Notes on a small binder for a TonB family protein

The target is a TonB family protein from an unclassified Desulfovibrio, and the stretch used here may be only one domain of it. Proteins of this family are best known for passing energy from the inner membrane to transporters in the outer membrane of bacteria. Every structure and every binding effect below is computed; nothing has been measured.

Target sequence: GVPGGVVGGVVGGSTDVPATARNMALSKIVNAVERYKNYPKQARRIGAEGLAMLLVSVDAQGRVTVSSLQKSSGQASLDSATRELGEKLAGLDTGVRGAAFSVCVPVEYKLK

The starting design is a helical minibinder of 79 residues.

Starting design: SEEEVEEALSELAKAIKSGDKKTLEKYFEVLRDMSAQEVLRAILEFVQNNPEFPSDEFDSSYLVEQILLSYIEYREKRQ

Predicted starting complex, target first:
Amino acid sequence: GVPGGVVGGVVGGSTDVPATARNMALSKIVNAVERYKNYPKQARRIGAEGLAMLLVSVDAQGRVTVSSLQKSSGQASLDSATRELGEKLAGLDTGVRGAAFSVCVPVEYKLK
Amino acid sequence: SEEEVEEALSELAKAIKSGDKKTLEKYFEVLRDMSAQEVLRAILEFVQNNPEFPSDEFDSSYLVEQILLSYIEYREKRQ
């Protein structure tokens, strides 16, 4: 596998958490990202867009513990909003038990 | 359409499994109006609904990762 991949990254051995379980956890996390994502009004007003990547750590009990900004969106206000989003993810139950792991989730701010 | 997205993801998965990168751009263009989160959700649904694509040597987590990373790289080259 690709070590340190940007999305769905593997922490520890990939054999510790089955691929289907990692995908299930990732699905719950991306849904929570959509729920908690907040496009700052100032950034929206000036048309600032960006794609950040958030590294999300999950403990062996299946709960999100910490999140960190792995890739900047290129805009300071969007990065701040992404860090706040990561804080809101703490405690989310992914339903996956057995081993700790990390996944990387895109957080995109896009005007439609 | 959902059918166009699913077809594009099927072709991307085949291309990744075979190592043939020649046609990736046209399938990413189908996805271009979607946010990266929407693309990831679509990939996860595709993999869940098409269990025959993963294999012992090529698991579903790898497919998800490779499709999304390739899409993000495509997007960044087009900025």

Two of its helices do most of the work. On helix 3, Leu40 and Leu44 lie against a target helix, touching target Leu26, Val30, Asn23 and Ser27, while Leu40 also reaches target Pro106. Arg41 hydrogen-bonds to target Asn31, and Gln37 to target Glu34. Ala36 sits by the target strand, its backbone bonded to target Glu108. On helix 4, Leu68 meets target Pro106, Ile72 meets target Leu51 and Met53, and Ser60 bonds to target Asn23. Near the end of that helix, Arg75 and Glu76 form salt bridges with target Glu108 and Lys71. In the loops, Asp59 touches target Ala19, and the backbones of Arg32 and Asp33 bond to target Lys110.

Trial 1 makes R41Q + L69M in the starting design. The predicted affinity of the variant, set against the starting design, comes out about even, so neither mutation is kept. Arg41 on helix 3 bonds to target Asn31, and Gln41 keeps that bond while also resting against target Val30. Position 69 on helix 4 has no steady contact with either side chain. Glutamine is still polar, which probably explains why little changes.

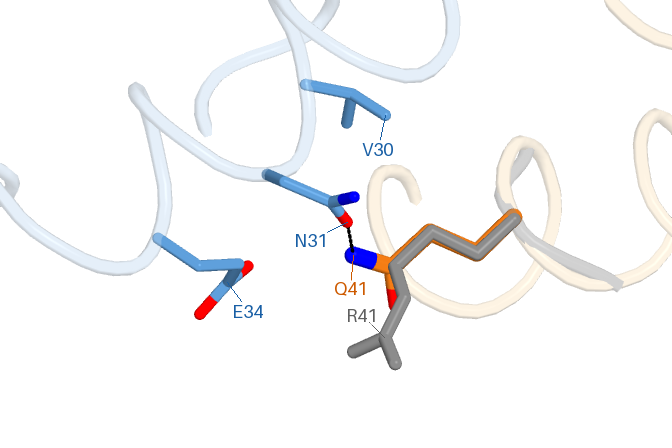
Close-up of R41Q with target residues Val30, Asn31 and Glu34; the old side chain is gray, the new one orange and the target blue. In every panel, a dashed line is a polar contact in that particular model; the text follows the consensus of the predictions, so the two can differ.

Trial 2 makes R32W + R41L + L44E in the starting design. For this binder, the trio is predicted to hinder binding badly, and it is dropped. The model finds no dependable placement for the variant, so only the old contacts can be discussed. Leu44 lies against target Asn23, Leu26 and Ser27, Arg41 bonds to target Asn31, and the backbone of Arg32 bonds to target Lys110. A likely cause is the charged glutamate replacing a greasy leucine, though the three mutations are not separated.

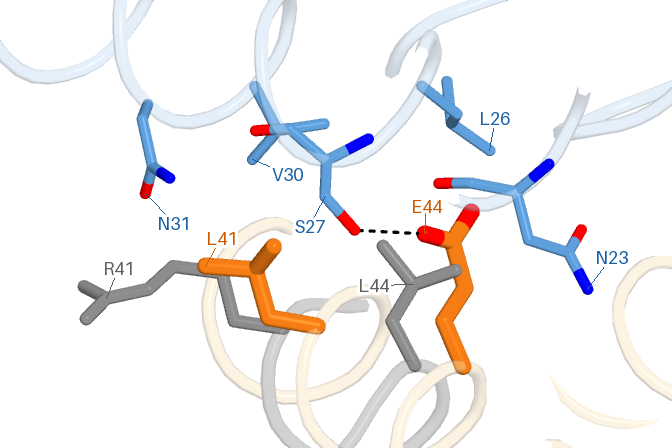
Close-up of L44E and R41L with target residues Asn23, Leu26, Ser27, Val30 and Asn31.

Trial 3 makes R41H + D59Y in the starting design. Against the target, the pair makes for a worse binder by prediction, and the starting design stands. His41 keeps the hydrogen bond to target Asn31. In the loop before helix 4, Asp59 touches target Ala19, but Tyr59 finds no steady partner. Gln37, itself unchanged, loses its contacts with target Val30, Pro106 and Val107. The lost contacts fit the result, but they don't say which mutation is to blame.

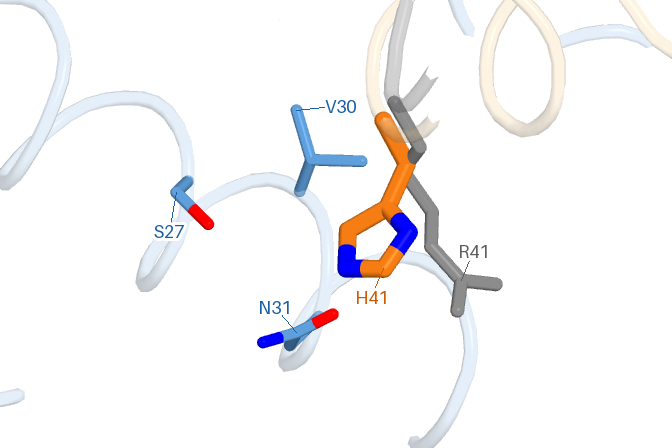
Close-up of R41H with target residues Ser27, Val30 and Asn31.

Trial 4 makes A36L + E65M in the starting design. Under this pair, the interface with the target is predicted to become weaker, and the mutations are not kept. Leu36 touches target Leu51, Pro106 and Glu108, yet the backbone bond from position 36 to target Glu108 is gone, as are those from Arg32 and Asp33 to target Lys110. Met65, on helix 4, gains contact with target Gly8, and Asp59 gains a salt bridge with target Arg22. Perhaps leucine is too large for a spot where alanine lets the backbones come close.

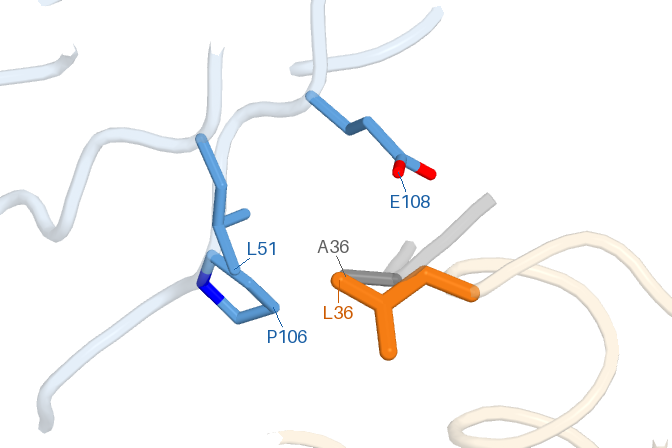
Close-up of A36L with target residues Leu51, Pro106 and Glu108.

Trial 5 makes L40I + S61T in the starting design. The variant's predicted affinity, set against that of the starting design, comes out behind, so the starting design stays. Ile40 touches the same target residues as Leu40: Leu26, Val30 and Pro106. Thr61, at the start of helix 4, even adds hydrogen bonds to target Asn23 and the backbone of target Ala19, and touches target Arg22. Gln37 loses its contacts with target Val30 and Pro106, though its side chain now bonds to the backbone of Pro106. These mixed changes don't clearly explain the drop.

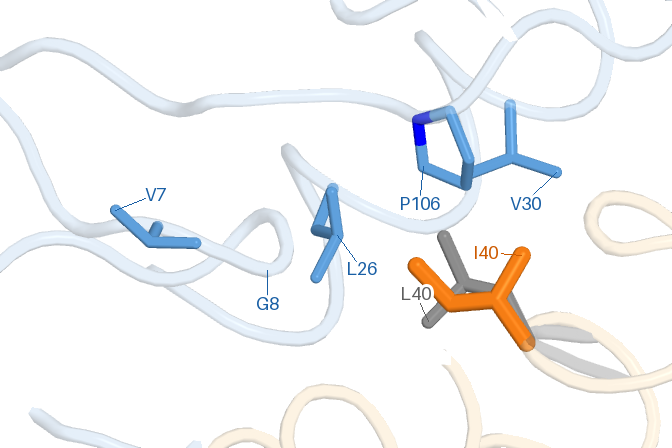
Close-up of L40I with target residues Val7, Gly8, Leu26, Val30 and Pro106.

Trial 6 makes E65K + I72V in the starting design. For this binder, the pair is predicted to help binding, and both mutations are carried forward. Val72, on helix 4, still touches target Leu51 and Met53, as Ile72 does; it is smaller but just as greasy. Position 65 has no steady contact as glutamate or as lysine. Elsewhere Ser61 gains contact with target Arg22, while Asp33 loses its backbone bond to target Lys110 and Gln37 its contact with target Pro106. The contacts don't show where the gain comes from.

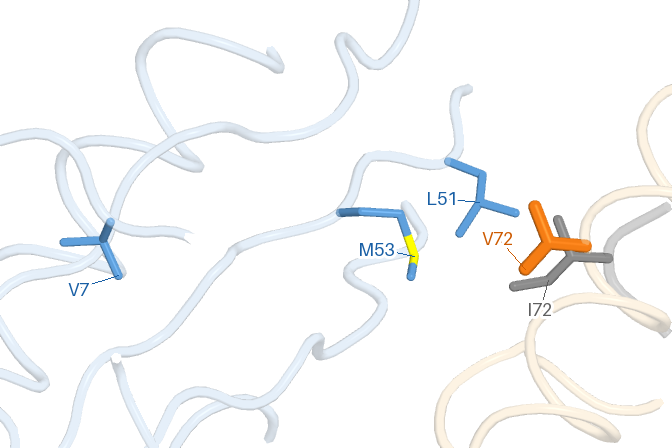
Close-up of I72V with target residues Val7, Leu51 and Met53.

Trial 7 makes L44A + L68Y in the best design so far, which now carries Lys65 and Val72. Against the target, the pair makes for a far worse binder by prediction, and it is set aside. The variant has no dependable modelled placement. Before the change, Leu44 fills a patch made by target Asn23, Leu26 and Ser27, and Leu68 on helix 4 touches target Met53 and Pro106. Alanine is much smaller than leucine and probably leaves part of that patch empty, but the share owed to Tyr68 is unknown.

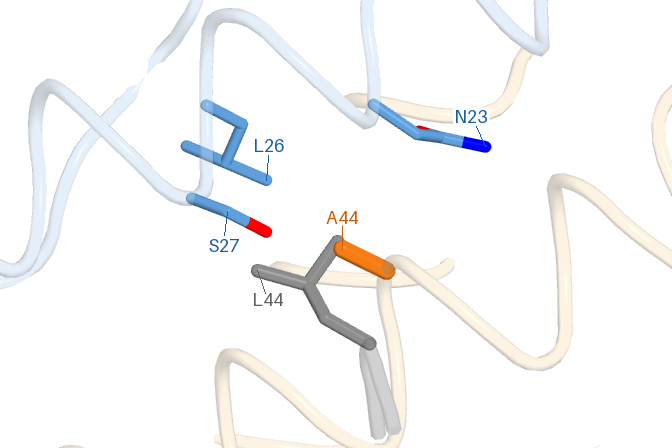
Close-up of L44A with target residues Asn23, Leu26 and Ser27.

Trial 8 makes D33P + S61Y in the best design so far. Under this pair, the interface is predicted to become neither clearly stronger nor clearly weaker, and the best design is unchanged. Pro33, in the loop before helix 3, only grazes target Lys110, just as Asp33 does. Tyr61 keeps the contacts of Ser61 with target Ala19 and Arg22 and adds target Asn23 and Val103, while Asp59 gains a salt bridge with target Arg22. Why these extra contacts bring no predicted gain is not clear.

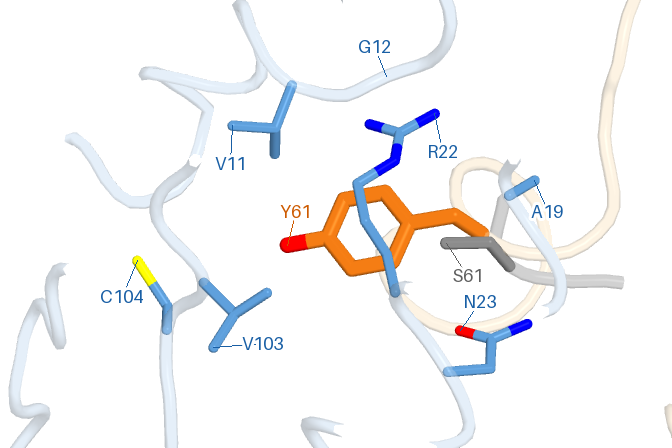
Close-up of S61Y with target residues Val11, Gly12, Ala19, Arg22, Asn23, Val103 and Cys104.

Trial 9 makes R41F + R75F in the best design so far. The variant's predicted affinity, set against that of the running best, comes out far behind, and the pair is dropped. No dependable placement is found. Arg41 touches target Val30 and Glu34 and bonds to target Asn31, while Arg75, late in helix 4, forms a salt bridge with target Glu108, although target Lys110 lies nearby with the same charge. Phenylalanine has no charge with which to answer target Glu108, a probable part of the loss.

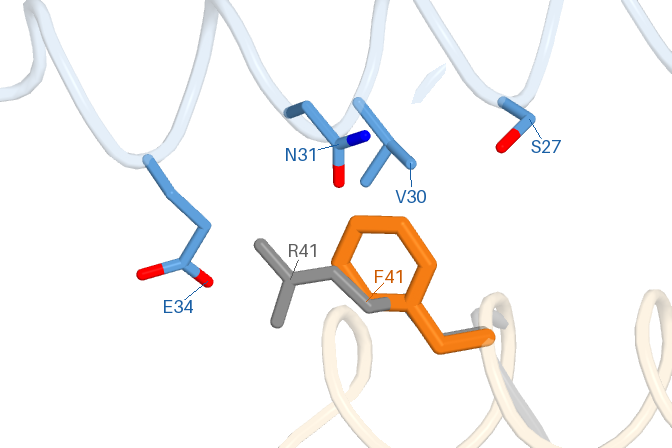
Close-up of R41F, the variant laid onto the earlier design's pose, with target residues Ser27, Val30, Asn31 and Glu34.

Trial 10 makes S35T + K65Q + L69W in the best design so far. For this binder, the trio is predicted to help binding, and all three mutations are carried forward. Trp69, on helix 4, touches target Met53, Gln70, Lys71 and Cys104, where Leu69 has no steady contact. Gln65 touches target Val103 and Cys104, and its side chain bonds to the backbone of Cys104. Thr35 only grazes target Glu108, as Ser35 does. Asp59 regains a salt bridge with target Arg22, and the side chain of Gln37 trades the backbone of target Glu108 for that of Pro106. The broad aromatic ring of tryptophan and the new polar bond plausibly contribute, but their shares are not separated.

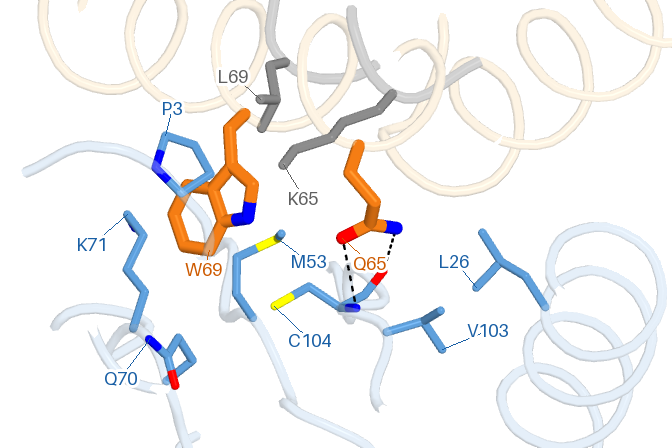
Close-up of L69W and K65Q with target residues Pro3, Leu26, Met53, Gln70, Lys71, Val103 and Cys104.

Trial 11 makes L40I + V64M in the best design so far. Against the target, the pair makes for a worse binder by prediction, and neither mutation is kept. Ile40 again holds the contacts of Leu40 with target Leu26, Val30 and Pro106. Met64, on helix 4, touches target Asn23, where Val64 only grazes Asn23 and Leu26. The contacts don't account for the result. Isoleucine branches closer to the backbone than leucine, so it may fit less well here in a way that a contact list misses.

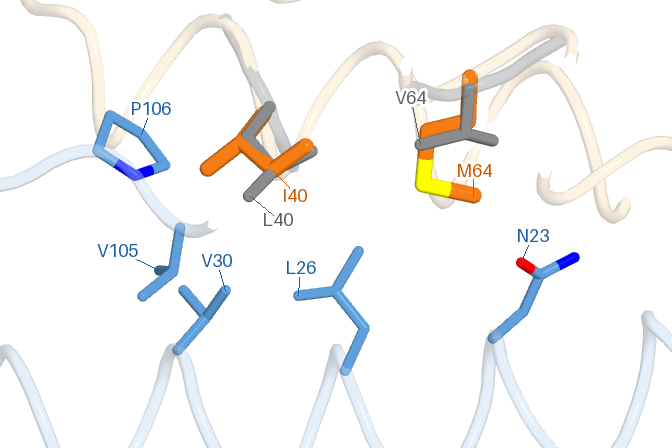
Close-up of L40I and V64M with target residues Asn23, Leu26, Val30, Val105 and Pro106.

Trial 12 makes Q37R + V47A + L68E in the best design so far. Under this trio, the interface is predicted to become far weaker, and the best design stays as it is. There is no dependable placement to examine. Gln37 touches target Val107 and Glu108 and bonds to the backbone of target Pro106; Val47, farther along helix 3, only grazes target Asn23; Leu68 touches target Met53 and Pro106. Putting a charged glutamate against those two greasy residues is a likely cost, though not necessarily the only one.

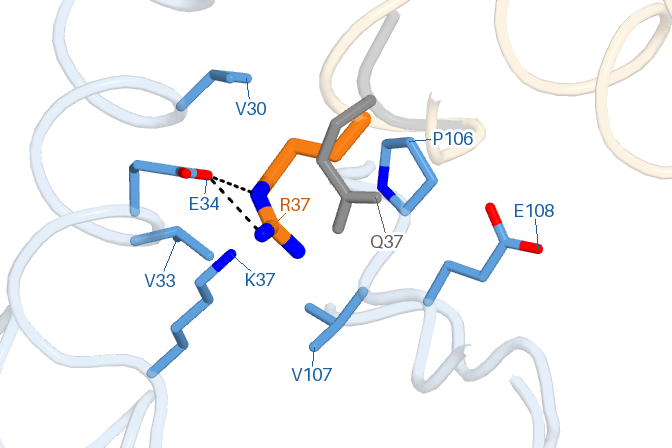
Close-up of Q37R with target residues Val30, Val33, Glu34, Lys37, Pro106, Val107 and Glu108.

Trial 13 makes R41K + Y62E in the best design so far. The variant's predicted affinity, set against that of the running best, comes out ahead, and both mutations are carried forward. Lys41 keeps the contact with target Val30 and the bond to target Asn31, and adds a salt bridge with target Glu34. Position 62, on helix 4, has no steady contact before or after. Gln37 loses its bond to the backbone of target Pro106 and its contact with target Glu108. The new pairing of opposite charges may help, but Glu62 can't be ruled out as a contributor.

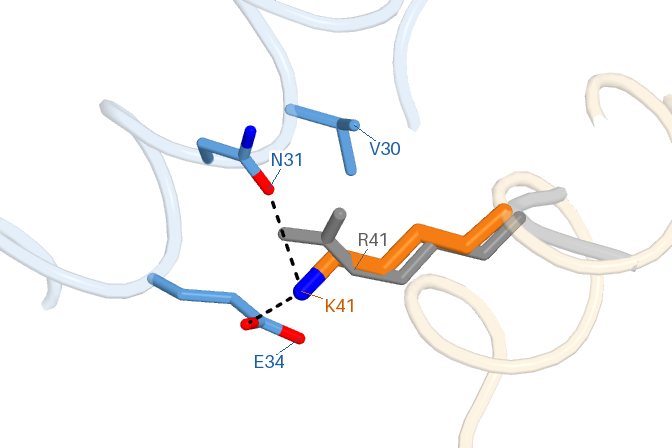
Close-up of R41K with target residues Val30, Asn31 and Glu34.

Trial 14 makes F28L + Q37T + S61A in the best design so far. For this binder, the trio is predicted to be about neutral, so the best design is kept. Position 28, on helix 2, has no steady contact either way. Thr37 hydrogen-bonds to target Glu34 but, being shorter than glutamine, no longer touches target Val30. Ala61 still touches target Ala19 and Arg22 but loses the hydrogen bond Ser61 makes to Arg22. Lys41 also loses its contact with target Val30 and its salt bridge with target Glu34. The contacts alone would suggest a loss, and they don't explain the even result.

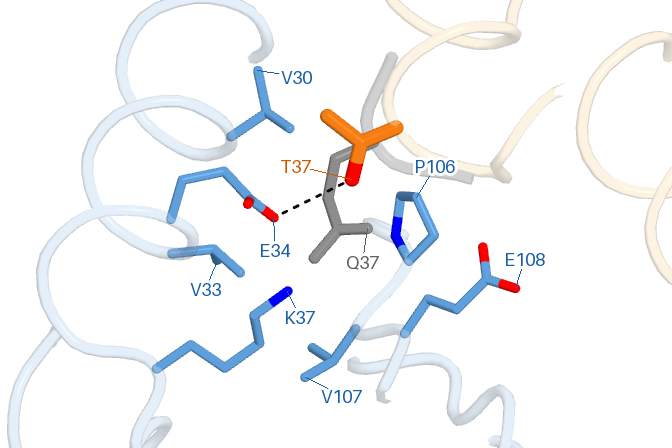
Close-up of Q37T with target residues Val30, Val33, Glu34, Lys37, Pro106, Val107 and Glu108.

Trial 15 makes M34L + N49E + S61A in the best design so far. Against the target, the trio makes for a worse binder by prediction, and it is not kept. Ala61 again loses the bond to target Arg22 while still touching it and target Ala19. Leu34, in the loop, grazes target Glu108 and Lys110 as Met34 does, and position 49 has no steady contact. Arg32 regains its backbone bond to target Lys110, and the side chain of Gln37 bonds to the backbone of target Glu108. The lost bond at position 61 may matter, but S61A also appears in the even result of Trial 14, so the cause stays open.

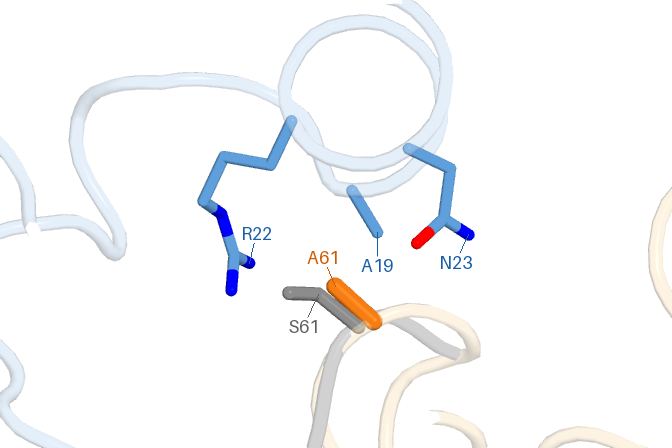
Close-up of S61A with target residues Ala19, Arg22 and Asn23.

Trial 16 makes A36H + L44Y + Q65I in the best design so far. Under this trio, the interface is predicted to become far weaker, and none of it is kept. The variant has no dependable placement. Ala36 touches target Leu51, Pro106 and Glu108, with its backbone bonded to Glu108; Leu44 touches target Asn23, Leu26 and Ser27; the side chain of Gln65 bonds to the backbone of target Cys104. Isoleucine can't make that last bond with its side chain, and histidine and tyrosine are both larger than what they replace. Any of these could contribute.

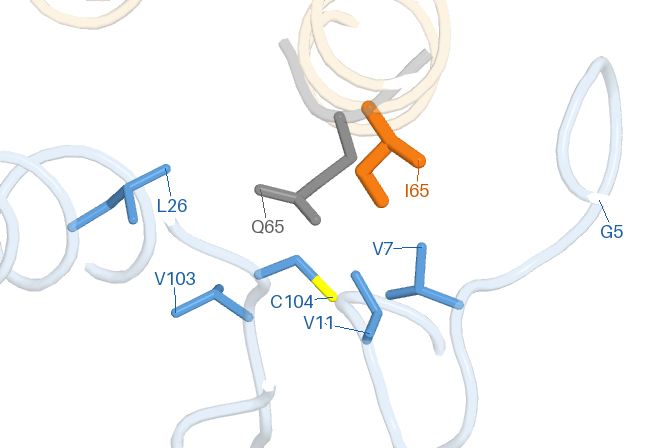
Close-up of Q65I, the variant laid onto the earlier design's pose, with target residues Gly5, Val7, Val11, Leu26, Val103 and Cys104.

Trial 17 makes K41R + L44H + E73A in the best design so far. The variant's predicted affinity, set against that of the running best, comes out far behind, and the trio is dropped. Arg41 keeps the bond to target Asn31 but loses target Val30 and the salt bridge with target Glu34. His44 touches target Asn23 and bonds to its backbone, but no longer reaches target Leu26 or Ser27. Position 73 has no steady contact either way. A more polar side chain at position 44 probably suits this greasy patch poorly, with the lost salt bridge as a second possible cost.

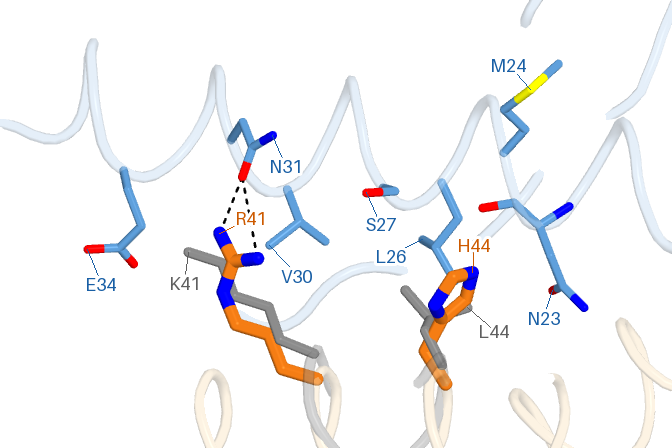
Close-up of L44H and K41R with target residues Asn23, Met24, Leu26, Ser27, Val30, Asn31 and Glu34.

The overall best is therefore the design from Trial 13. It carries S35T + R41K + Y62E + E65Q + L69W + I72V relative to the start, and is predicted to bind far better than the starting design.

Final design: SEEEVEEALSELAKAIKSGDKKTLEKYFEVLRDMTAQEVLKAILEFVQNNPEFPSDEFDSSELVQQILWSYVEYREKRQ

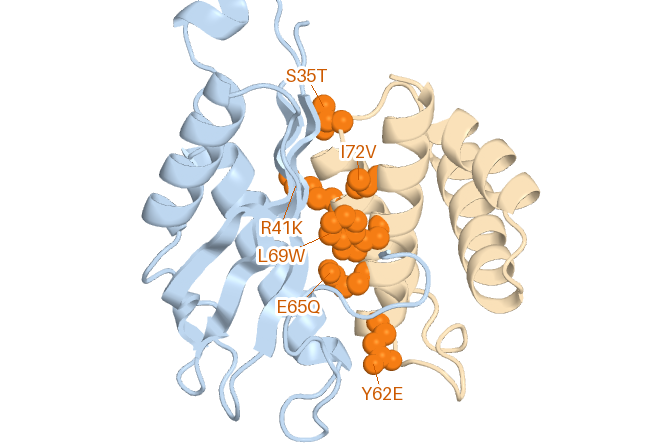
The whole final complex, with the target in pale blue, the binder in pale orange, and the side chains that differ from the start as orange spheres.

What this target wants, as far as the predictions go, is a greasy core with polar and charged contacts around it. On helix 3, they favor leucine at position 44, against target Asn23, Leu26 and Ser27: glutamate, alanine, tyrosine and histidine all appear in far worse variants, though always with other mutations. Leucine is also favored at 40, since both variants with isoleucine come out worse, again in company. Position 36 seems to want small alanine beside the target strand; leucine and histidine both appear in losing combinations.

At position 41, the predictions favor lysine, which can reach both target Asn31 and Glu34. Glutamine there comes out about even with the original arginine, while leucine and phenylalanine appear in far worse variants. Position 37 is less settled: threonine sits in an even variant and arginine in a far worse one.

On helix 4, leucine at 68 and valine at 72 suit the greasy surface around target Met53, and tyrosine or glutamate at 68 is best avoided. Tryptophan at 69 and glutamine at 65 arrive together in a better variant, one offering a broad aromatic surface and the other a polar bond to the backbone of target Cys104. Arginine at 75 is worth keeping opposite target Glu108, and Glu76 opposite target Lys71 is never tested. Position 61 tolerates some change, since tyrosine there comes out about even and alanine gives mixed results. Because nearly every mutation is tried in company, these are leanings to test one at a time, not settled rules.